Designing a minibinder against a DUF4154 domain

The target is a DUF4154 domain-containing protein from Caulobacteraceae. Its site combines two helical stretches with neighboring strands and loops, and mixes nonpolar and charged side chains.

Target sequence: MLAGFSPVQAGDGAREIQVATRTLSFLDGGPTGKVVFAIVFDPSKPASVAEKDQVMAALGSGMAASGVTVVGKPVDISALSSAGDAGALYLTRGVNYAAAGAYAKSKKMLSISSDMACVQSGACVMSVAATPKVEIVVNSATAAAIGARFKAAFKMMIREI

The binder has 63 residues and three helices.

Starting binder: MTQEERILAEARALYRRVPTASDGGLREIKRQMHEATAGFGSVAAYLKVFDIIDDVDAELARQ

Predicted starting complex, target first:
């Protein structure tokens, strides 16, 4: 009876953070070794809390890909300064994207979401969908605002808006 | 050859053309990469393309 619920891979954050982690090696001047992602959530939004929990579980004690190890730090949207010197913000669904995006821009931080609305609004540098297929969208103006540049190989795999 | 293996082989061949492509060539390579990788059925399969890119980059750096 344990087989459990296996919904179609709708965005619970776990696969999206796996994709995001893998992409970091393509960022020019990007992190090597351990990097902290602030997993930004709104405790008043059940979907945001659920995604934060799934992302934190997927990251575990650290998720390694291509010379980078991502460690998650949950950060309440009401206390964004607690992100400290995190290397990036991961914005869970339902948080105030404009507020978190403005914070990320002011700190020259990469901002990532599983919600395409974030990248489309310009609040996120990148949004990642993992289902039904992987799609990575980068907002060129937002990337430029934080001085983020991606290697040519990565540009072959993404949609730039 | 499985569909996954065929897609990965196509992606490798496409990516090897990137260093010498014109701007128009890059747009065509990008179109073909997106078309090829749309056939993957999992995140794990898709992510192998990034590993291929790393492998090809390392190969080219040794030349």
């Amino acid at each position: 009876m344990l087989a459990g619920f296996s919904p179609v891979q709708a965005g619970d954050g776990a696969r999206e953070i796996q994709v995001a982690t893998r992409t970091l090696s393509f960022l020019d001047g990007g992190p090597t070794g351990k990097v902290v992602f602030a997993i930004v959530f709104d405790p008043s939004k059940p979907a945001s809390v659920a995604e934060k929990d799934q992302v934190m579980a997927a990251l575990g004690s650290g998720m390694a890909a291509s010379g980078v190890t991502v460690v998650g730090k949950p950060v309440d949207i009401s206390a964004l300064s607690s992100a400290g010197d995190a290397g990036a913000l991961y914005l869970t669904r339902g948080v105030n994207y404009a507020a978190a995006g403005a914070y990320a821009k002011s700190k020259k931080m990469l901002s990532i979401s599983s919600d395409m609305a974030c990248v489309q609004s310009g609040a996120c540098v990148m949004s990642v969908a993992a289902t039904p297929k992987v799609e990575i969208v980068v907002n060129s103006a937002t990337a430029a605002a934080i001085g983020a540049r991606f290697k040519a190989a990565f540009k072959m795999m993404i949609r730039e808006i | 050859m499985t569909q996954e293996e065929r897609i990965l082989a196509e992606a490798r061949a496409l990516y090897r053309r990137v260093p010498t492509a014109s701007d128009g060539g890059l747009r065509e390579i990008k179109r073909q990469m997106h078309e090829a990788t749309a056939g993957f059925g999992s995140v794990a399969a898709y992510l192998k393309v990034f590993d291929i890119i790393d492998d090809v980059d390392a190969e080219l750096a040794r030349q």

All structures and changes in binding here come from prediction, with nothing measured. Each round mutates the best design so far, called the baseline, and is compared with it.

Round 1 evaluates Leu26Val with Tyr46Leu, and this binder is predicted to bind far more weakly than the baseline. Binder position 26 only grazes target Met156 either way. Tyr46, on the third helix, lies against target Val134 and Met157 and hydrogen-bonds to the Met157 backbone. Leucine, shorter and without a hydroxyl, keeps only Val134, which plausibly explains much of the loss.

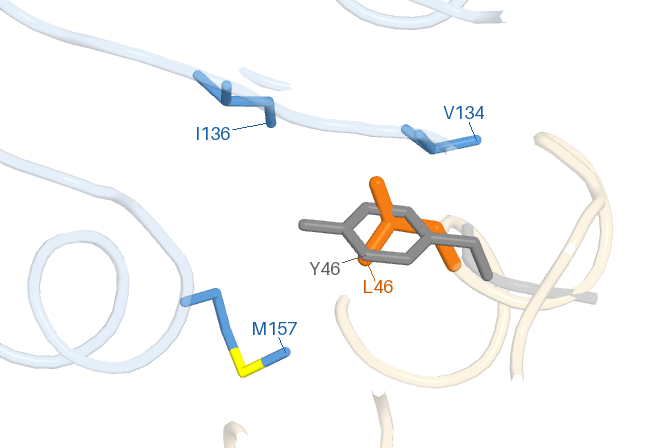
Tyr46Leu beside target Val134, Ile136 and Met157, with the old side chain gray, the new one orange and target residues blue. Here and below, any dashes link polar atoms that lie close in one sampled model; a bond that most other predictions lack is treated as absent in the text.

When Tyr15Trp and Tyr46Phe are modeled in round 2, the complex is destabilized. On the binder's first helix, Trp15 keeps target Ala153 and adds Met156, which binder Val18 lets go. Phe46 preserves the packing against target Val134 and Met157 but cannot make the hydrogen bond. This suggests that the hydroxyl matters, although the tryptophan may share the blame.

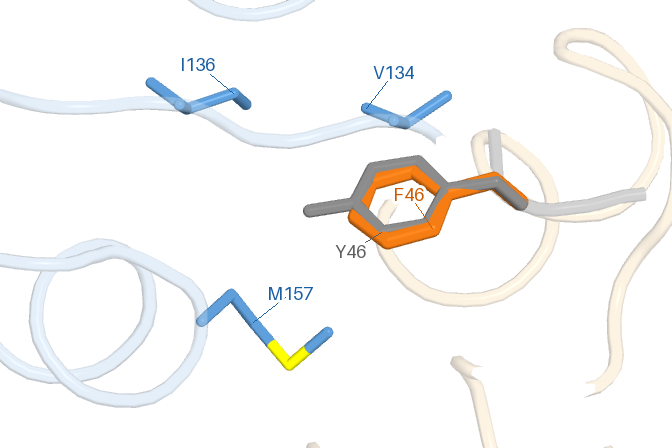
Tyr46Phe beside target Val134, Ile136 and Met157.

Round 3, Leu26His with Ile29Arg, is a large predicted regression. Both sit on the binder's second helix near target Met156. His26 loses leucine's faint contact, while Arg29 still touches the methionine but brings a charge to a nonpolar neighbor. Polar groups are probably poor company for this patch.

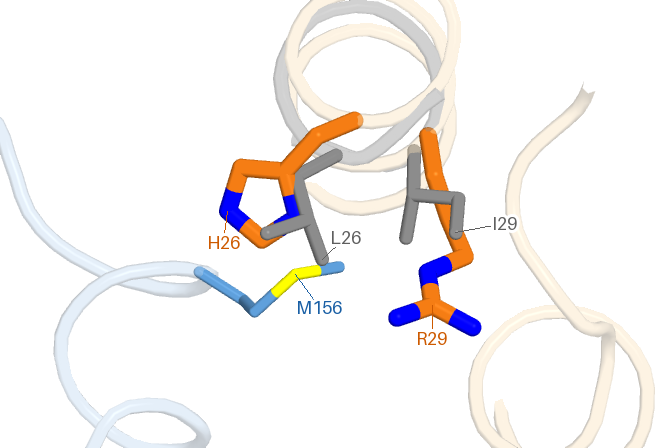
Ile29Arg and Leu26His beside target Met156.

With Thr37Ile and Val43Trp in round 4, affinity is expected to decrease. Binder Ile37 rests on target Met157, which threonine hardly reaches. Trp43 keeps valine's contacts with target Arg15 and Val134 and adds Gln18 and Ala130, while binder Leu47 loses Gln18. The bulky ring may be displacing its neighbor, and touching more of the target need not mean fitting it better.

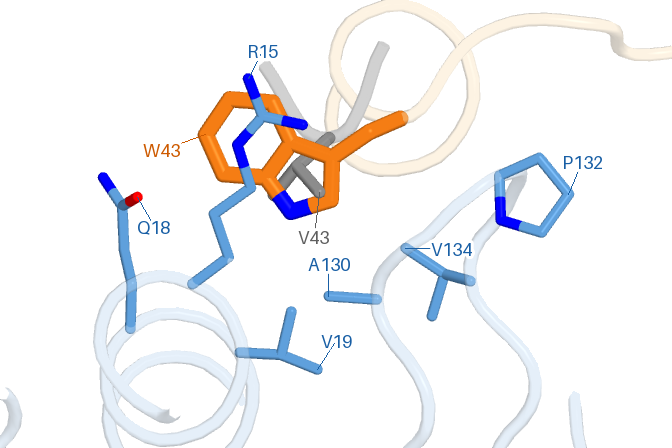
Val43Trp among target Arg15, Gln18, Val19, Ala130 and Val134.

Round 5 evaluates Leu47Phe with Asp54Tyr, and predicted binding is much weaker. Binder Phe47 meets target Gln18, Val19 and Arg22, just as leucine does. Asp54, however, forms a salt bridge with target Arg22 and a hydrogen bond with Ser66, and tyrosine holds neither. The backbone of binder Phe50 also loses its bond to Arg22, so an unsatisfied arginine is a likely cost.

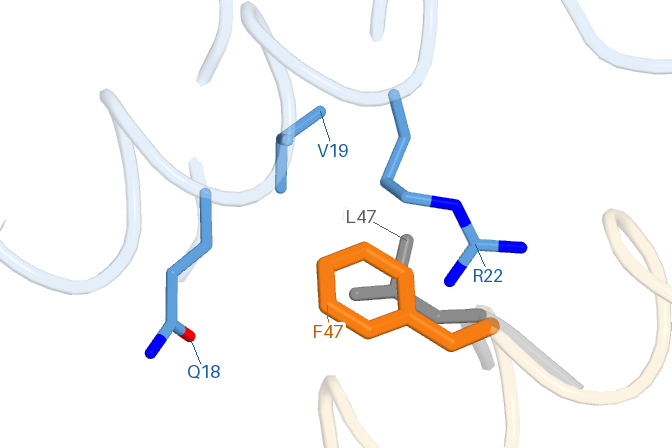
Leu47Phe beside target Gln18, Val19 and Arg22.

Modeling Asp51Glu with Asp54Tyr in round 6 destabilizes the complex. Binder Tyr54 now leans on target Ser25 and Ser66, but both salt bridges to Arg22 disappear, as does the bond from the binder's Phe50 backbone. Glu51 keeps its negative charge yet finds no lasting partner. Pairing with this arginine seems to depend on side-chain length as well as charge.

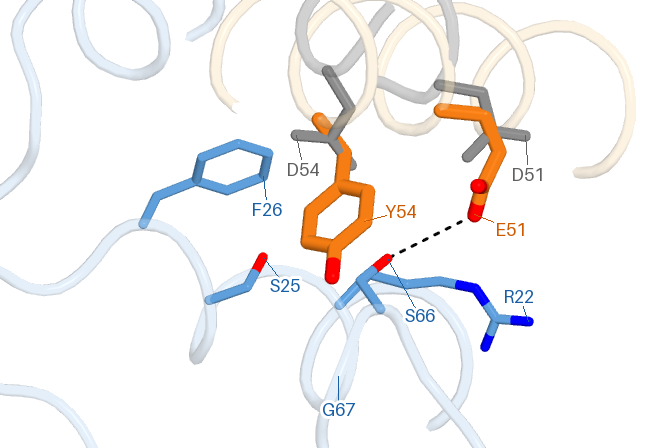
Asp54Tyr and Asp51Glu near target Arg22, Ser25, Phe26 and Ser66.

Round 7 combines Ile29Met, Ala38Asp and Phe50His, a large predicted step down. No reliable bound arrangement emerges, so the new contacts are unknown. In the baseline, binder Ile29 touches target Met156, Ala38 skims Lys133, and Phe50 nestles among Arg22, Phe26, Ile136, Phe154 and Met157. A polar histidine in that largely nonpolar pocket is a reasonable suspect, though it is not isolated.

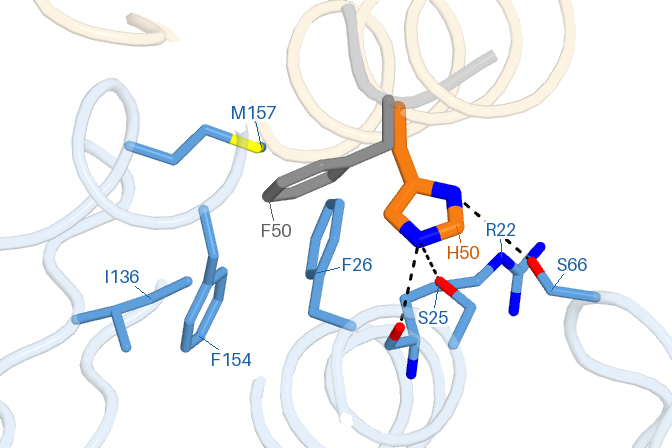
Phe50His among target Arg22, Phe26, Ile136, Phe154 and Met157.

Given Phe40Leu and Asp55Glu in round 8, affinity will probably increase. Neither binder position, one in a loop and one on the third helix, holds a steady target contact before or after. Binder Val43 picks up target Val19, but the contacts do not really explain the gain. Both mutations enter the baseline.

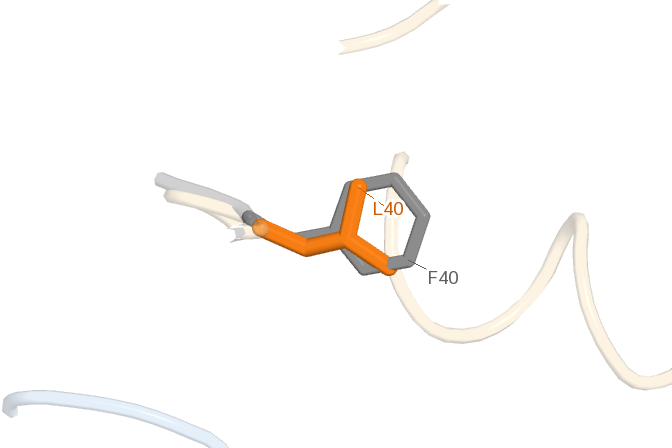
Phe40Leu, with no target residue near enough to be drawn.

Round 9 evaluates Tyr46Arg with Phe50Asn, and this binder is predicted to bind far more weakly. Again the complex cannot be placed with confidence. The binder gives up two aromatic rings that cover target Ile136, Met157 and their neighbors. Charged and polar replacements presumably pay too much for leaving water to lie on this surface.

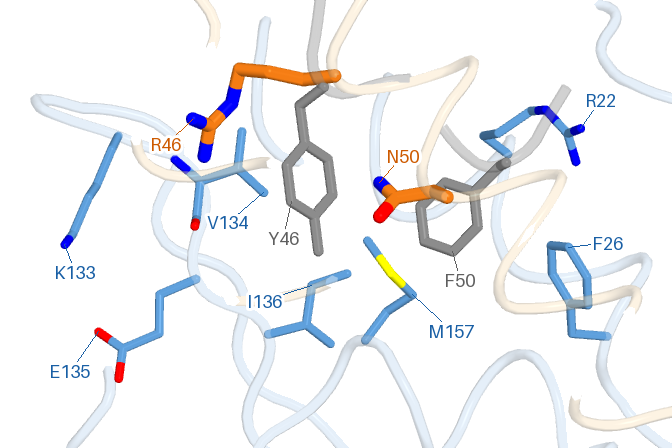
Phe50Asn and Tyr46Arg, laid onto the earlier design's pose, near target Arg22, Phe26, Val134, Ile136 and Met157.

When Thr37Leu, Phe50Met and Ile53Leu are modeled in round 10, the complex is stabilized. Binder Leu37 settles onto target Met157. Met50 keeps the backbone bond to target Arg22 and all of phenylalanine's packing except Ile136, and Leu53 trades target Phe26 for Ala153 while retaining Met157. Binder Tyr15 also gains a hydrogen bond to the Ala153 backbone. No single mutation can claim the credit, but position 50 evidently tolerates a flexible nonpolar chain in place of a ring. All three are carried forward.

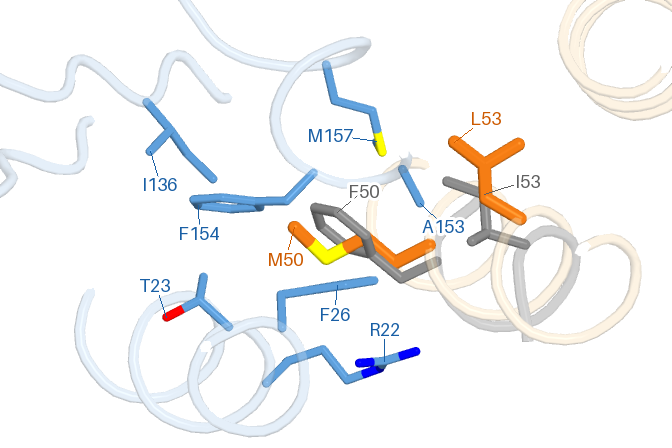
Phe50Met and Ile53Leu among target Arg22, Phe26, Ala153, Phe154 and Met157.

Round 11, with Leu26Tyr, Leu37Ala and Asp51Asn, falls far below the baseline in the prediction. Binder Tyr26 finds no stable contact, and Ala37 is too short to reach target Met157. Asn51 hydrogen-bonds to target Arg22 but, being neutral, forfeits the salt bridge. Binder Tyr15 also comes away from target Ala153 and Met156. Lost packing and lost charge pairing could both contribute.

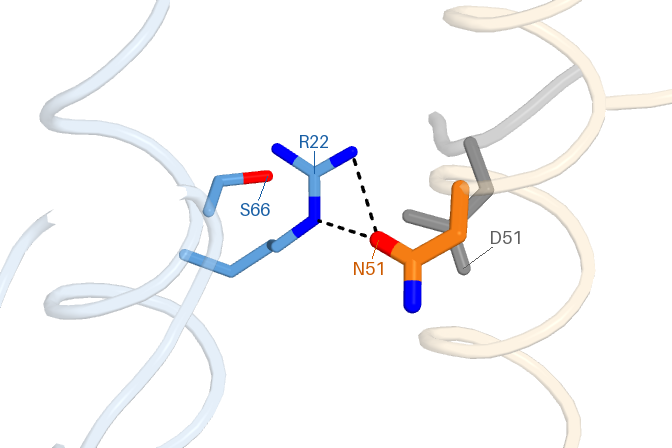
Asp51Asn near target Arg22 and Ser66.

With Leu47Phe and Leu53Arg in round 12, affinity is expected to drop sharply. Binder Phe47 again keeps leucine's partners. Arg53 hydrogen-bonds to target Ser25 and touches Phe26 and Ala153, but it leaves Met157 and sets a positive charge near Lys151. Repulsion is a plausible cause, although Phe47 has now appeared in two large losses and cannot be cleared.

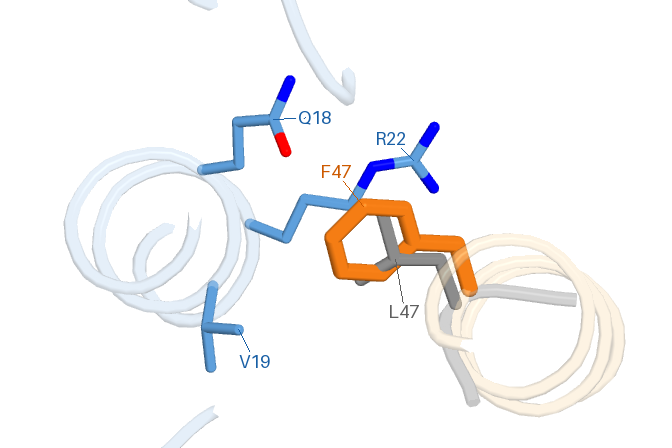
Leu47Phe against target Gln18, Val19 and Arg22.

Round 13 evaluates Leu47Tyr with Val49Ile, and computed binding is much weaker. Binder Ile49 touches target Met157, as valine does. Tyr47 gains a hydrogen bond to the target's Gln18 backbone but gives up Val19 and Arg22, and binder Lys30 loses its bond to the Ile158 backbone. Together with the phenylalanine variants, this hints that a ring at position 47 fits the target helix less well than leucine.

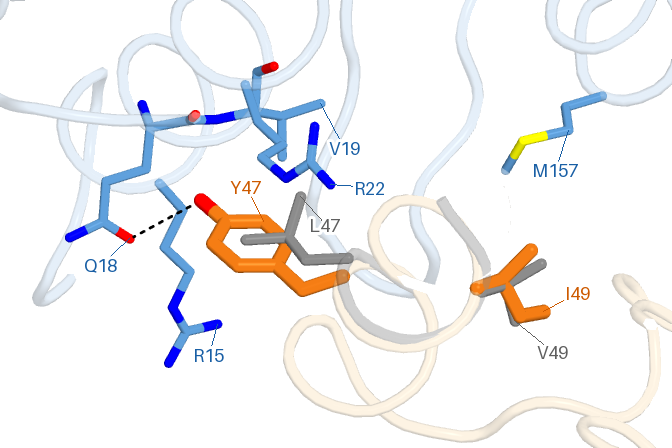
Leu47Tyr and Val49Ile near target Gln18, Val19, Arg22 and Met157.

Modeling Tyr15Phe with Val43Leu in round 14 stabilizes the complex. Binder Phe15 loses the hydrogen bond to target Ala153 but still packs there, and shifts from Met156 to Met157. Leu43 keeps target Arg15 and releases Val134. Meanwhile binder Val18 gains target Ala152 and Ala153, and binder Leu26 closes on Met156. Some packing is lost elsewhere, so better seating of the first two helices is only a tentative explanation. Both mutations join the baseline.

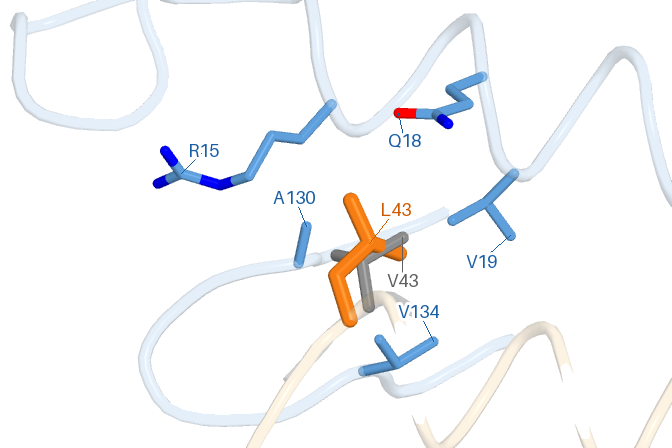
Val43Leu near target Arg15, Gln18, Val19, Ala130 and Val134.

Round 15 brings Phe15Tyr, Leu43Met and Tyr46Asp, a large predicted regression. Binder Tyr15 recovers its hydrogen bond, and Met43 spreads from target Arg15 onto Gln18, Val19, Ala130 and Val134. Asp46 forms a salt bridge with target Lys133 and bonds to the Val134 backbone, but abandons Ile136 and Met157. These new interactions apparently cannot replace tyrosine's ring and its bond to Met157.

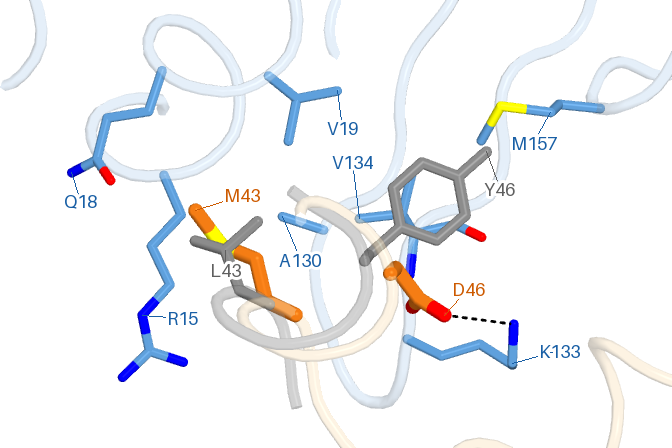
Leu43Met and Tyr46Asp near target Arg15, Gln18, Lys133, Val134 and Met157.

Given Val18Ile and Leu53Phe in round 16, affinity will probably decrease. Binder Ile18 adds target Met156 to Ala152 and Ala153. Phe53 keeps target Phe26 and Ala153 but exchanges Phe154 for Lys151, and the salt bridge that binder Asp57 now makes with that lysine breaks. The larger ring may be intruding on the charge pair.

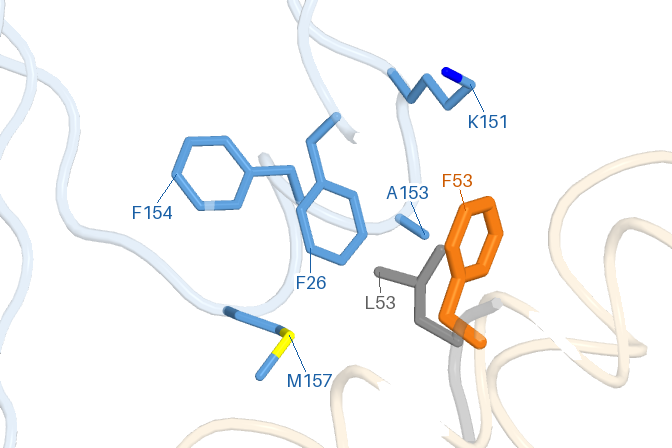
Leu53Phe among target Phe26, Lys151, Ala153, Phe154 and Met157.

Round 17 evaluates Ile29Asn with Met33Ile, and this binder is predicted to bind far more weakly. Binder Ile33 still meets target Met156 and Met157, but the small, polar Asn29 drops away from Met156. The binder's Tyr46 hydrogen bond and Asp57 salt bridge also vanish. As in round 3, position 29 seems to need a nonpolar side chain, though a branched residue at 33 could also disturb the fit.

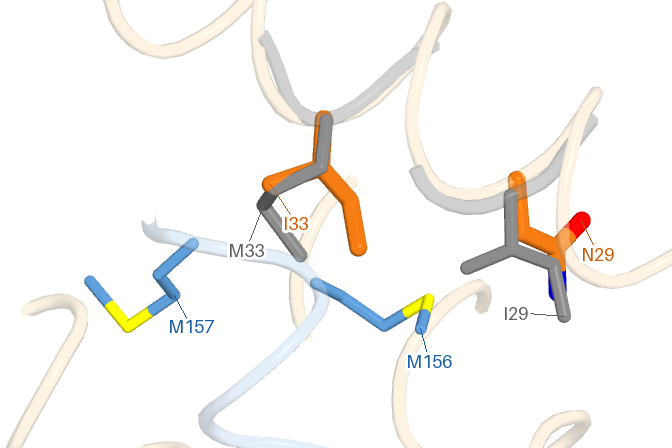
Met33Ile and Ile29Asn beside target Met156 and Met157.

When Leu37Gly and Asp57Met are modeled in round 18, the complex is strongly destabilized. Binder Gly37 has no side chain to offer target Met157, and glycine generally weakens a helix. Met57 touches target Lys151 but cannot pair with its charge. Binder His34 and Tyr46 also lose their bonds to the target's Met156 and Met157 backbone, suggesting that the damage spreads.

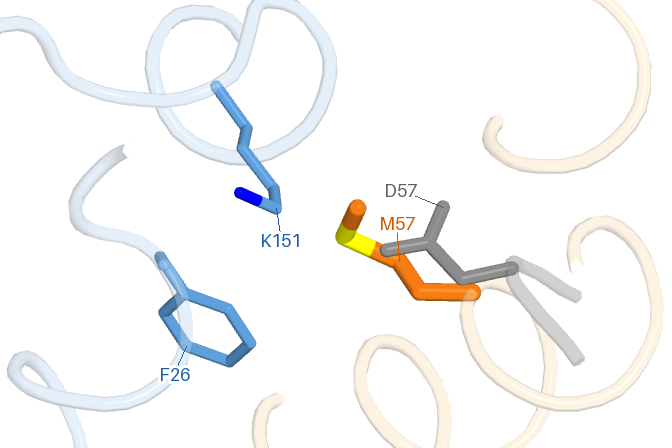
Asp57Met near target Phe26 and Lys151.

Round 19, Phe15Leu with Leu26Glu, is a predicted regression. Binder Leu15 keeps target Ala153 but no longer reaches Met157. Glu26 merely brushes target Ala152 and Met156, where leucine lies against the methionine. Both mutations thin the nonpolar cover on this target helix, which probably accounts for the decline.

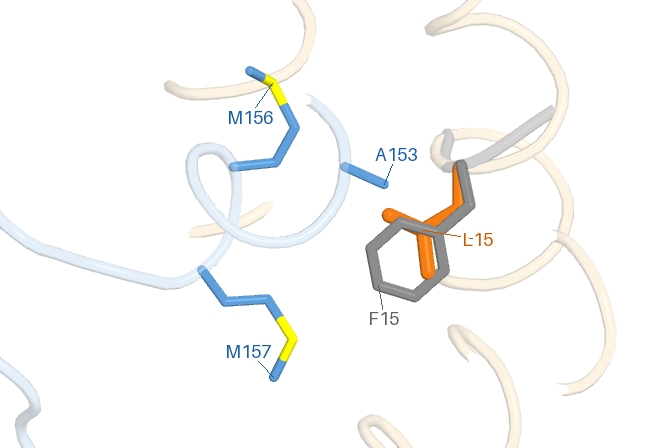
Phe15Leu near target Ala153, Met156 and Met157.

The best design overall is therefore the round 14 baseline, carrying Tyr15Phe, Thr37Leu, Phe40Leu, Val43Leu, Phe50Met, Ile53Leu and Asp55Glu. It is predicted to bind far better than the start, and its interface is modeled with confidence.

Final binder: MTQEERILAEARALFRRVPTASDGGLREIKRQMHEALAGLGSLAAYLKVMDILDEVDAELARQ

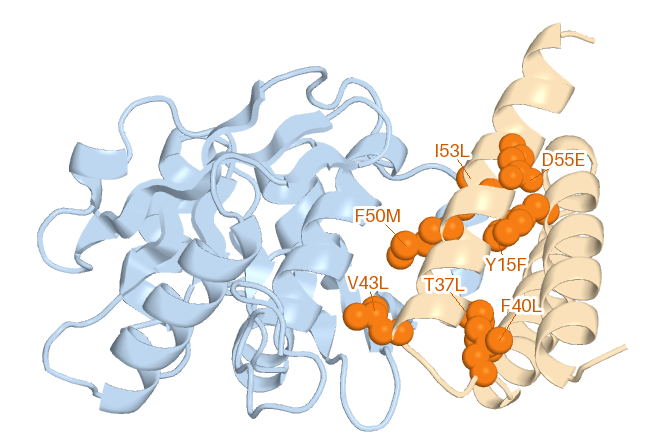
The whole final complex, with the target pale blue, the binder pale orange and the side chains that differ from the start as orange spheres.

The predictions favor, above all, nonpolar cover for target Met156, Met157 and their neighbors. Binder Phe15, Val18, Leu26, Ile29, Met33, Leu37 and Val49 supply it, while Met50 and Leu53 extend it to target Phe26, and Leu43 and Leu47 lie along the target helix bearing Arg15 and Gln18. Binder position 46 does best as tyrosine, which both packs and hydrogen-bonds to the target backbone.

Around this core, the favored binder has aspartates at 51 and 54 for target Arg22, and at 57 for target Lys151. Binder Lys30 and His34 bond to the target backbone between Lys155 and Ile158, with Lys30 also pairing with Glu160, although neither is mutated in these rounds.

Because mutations come in groups, the cautions are inferences. The predictions argue against polar or charged residues at binder positions 26, 29 and 50, replacing Tyr46, shrinking Leu37, placing rings at 43, 47 or 53, putting positive charge near target Lys151, and lengthening or neutralizing the aspartates that face target Arg22.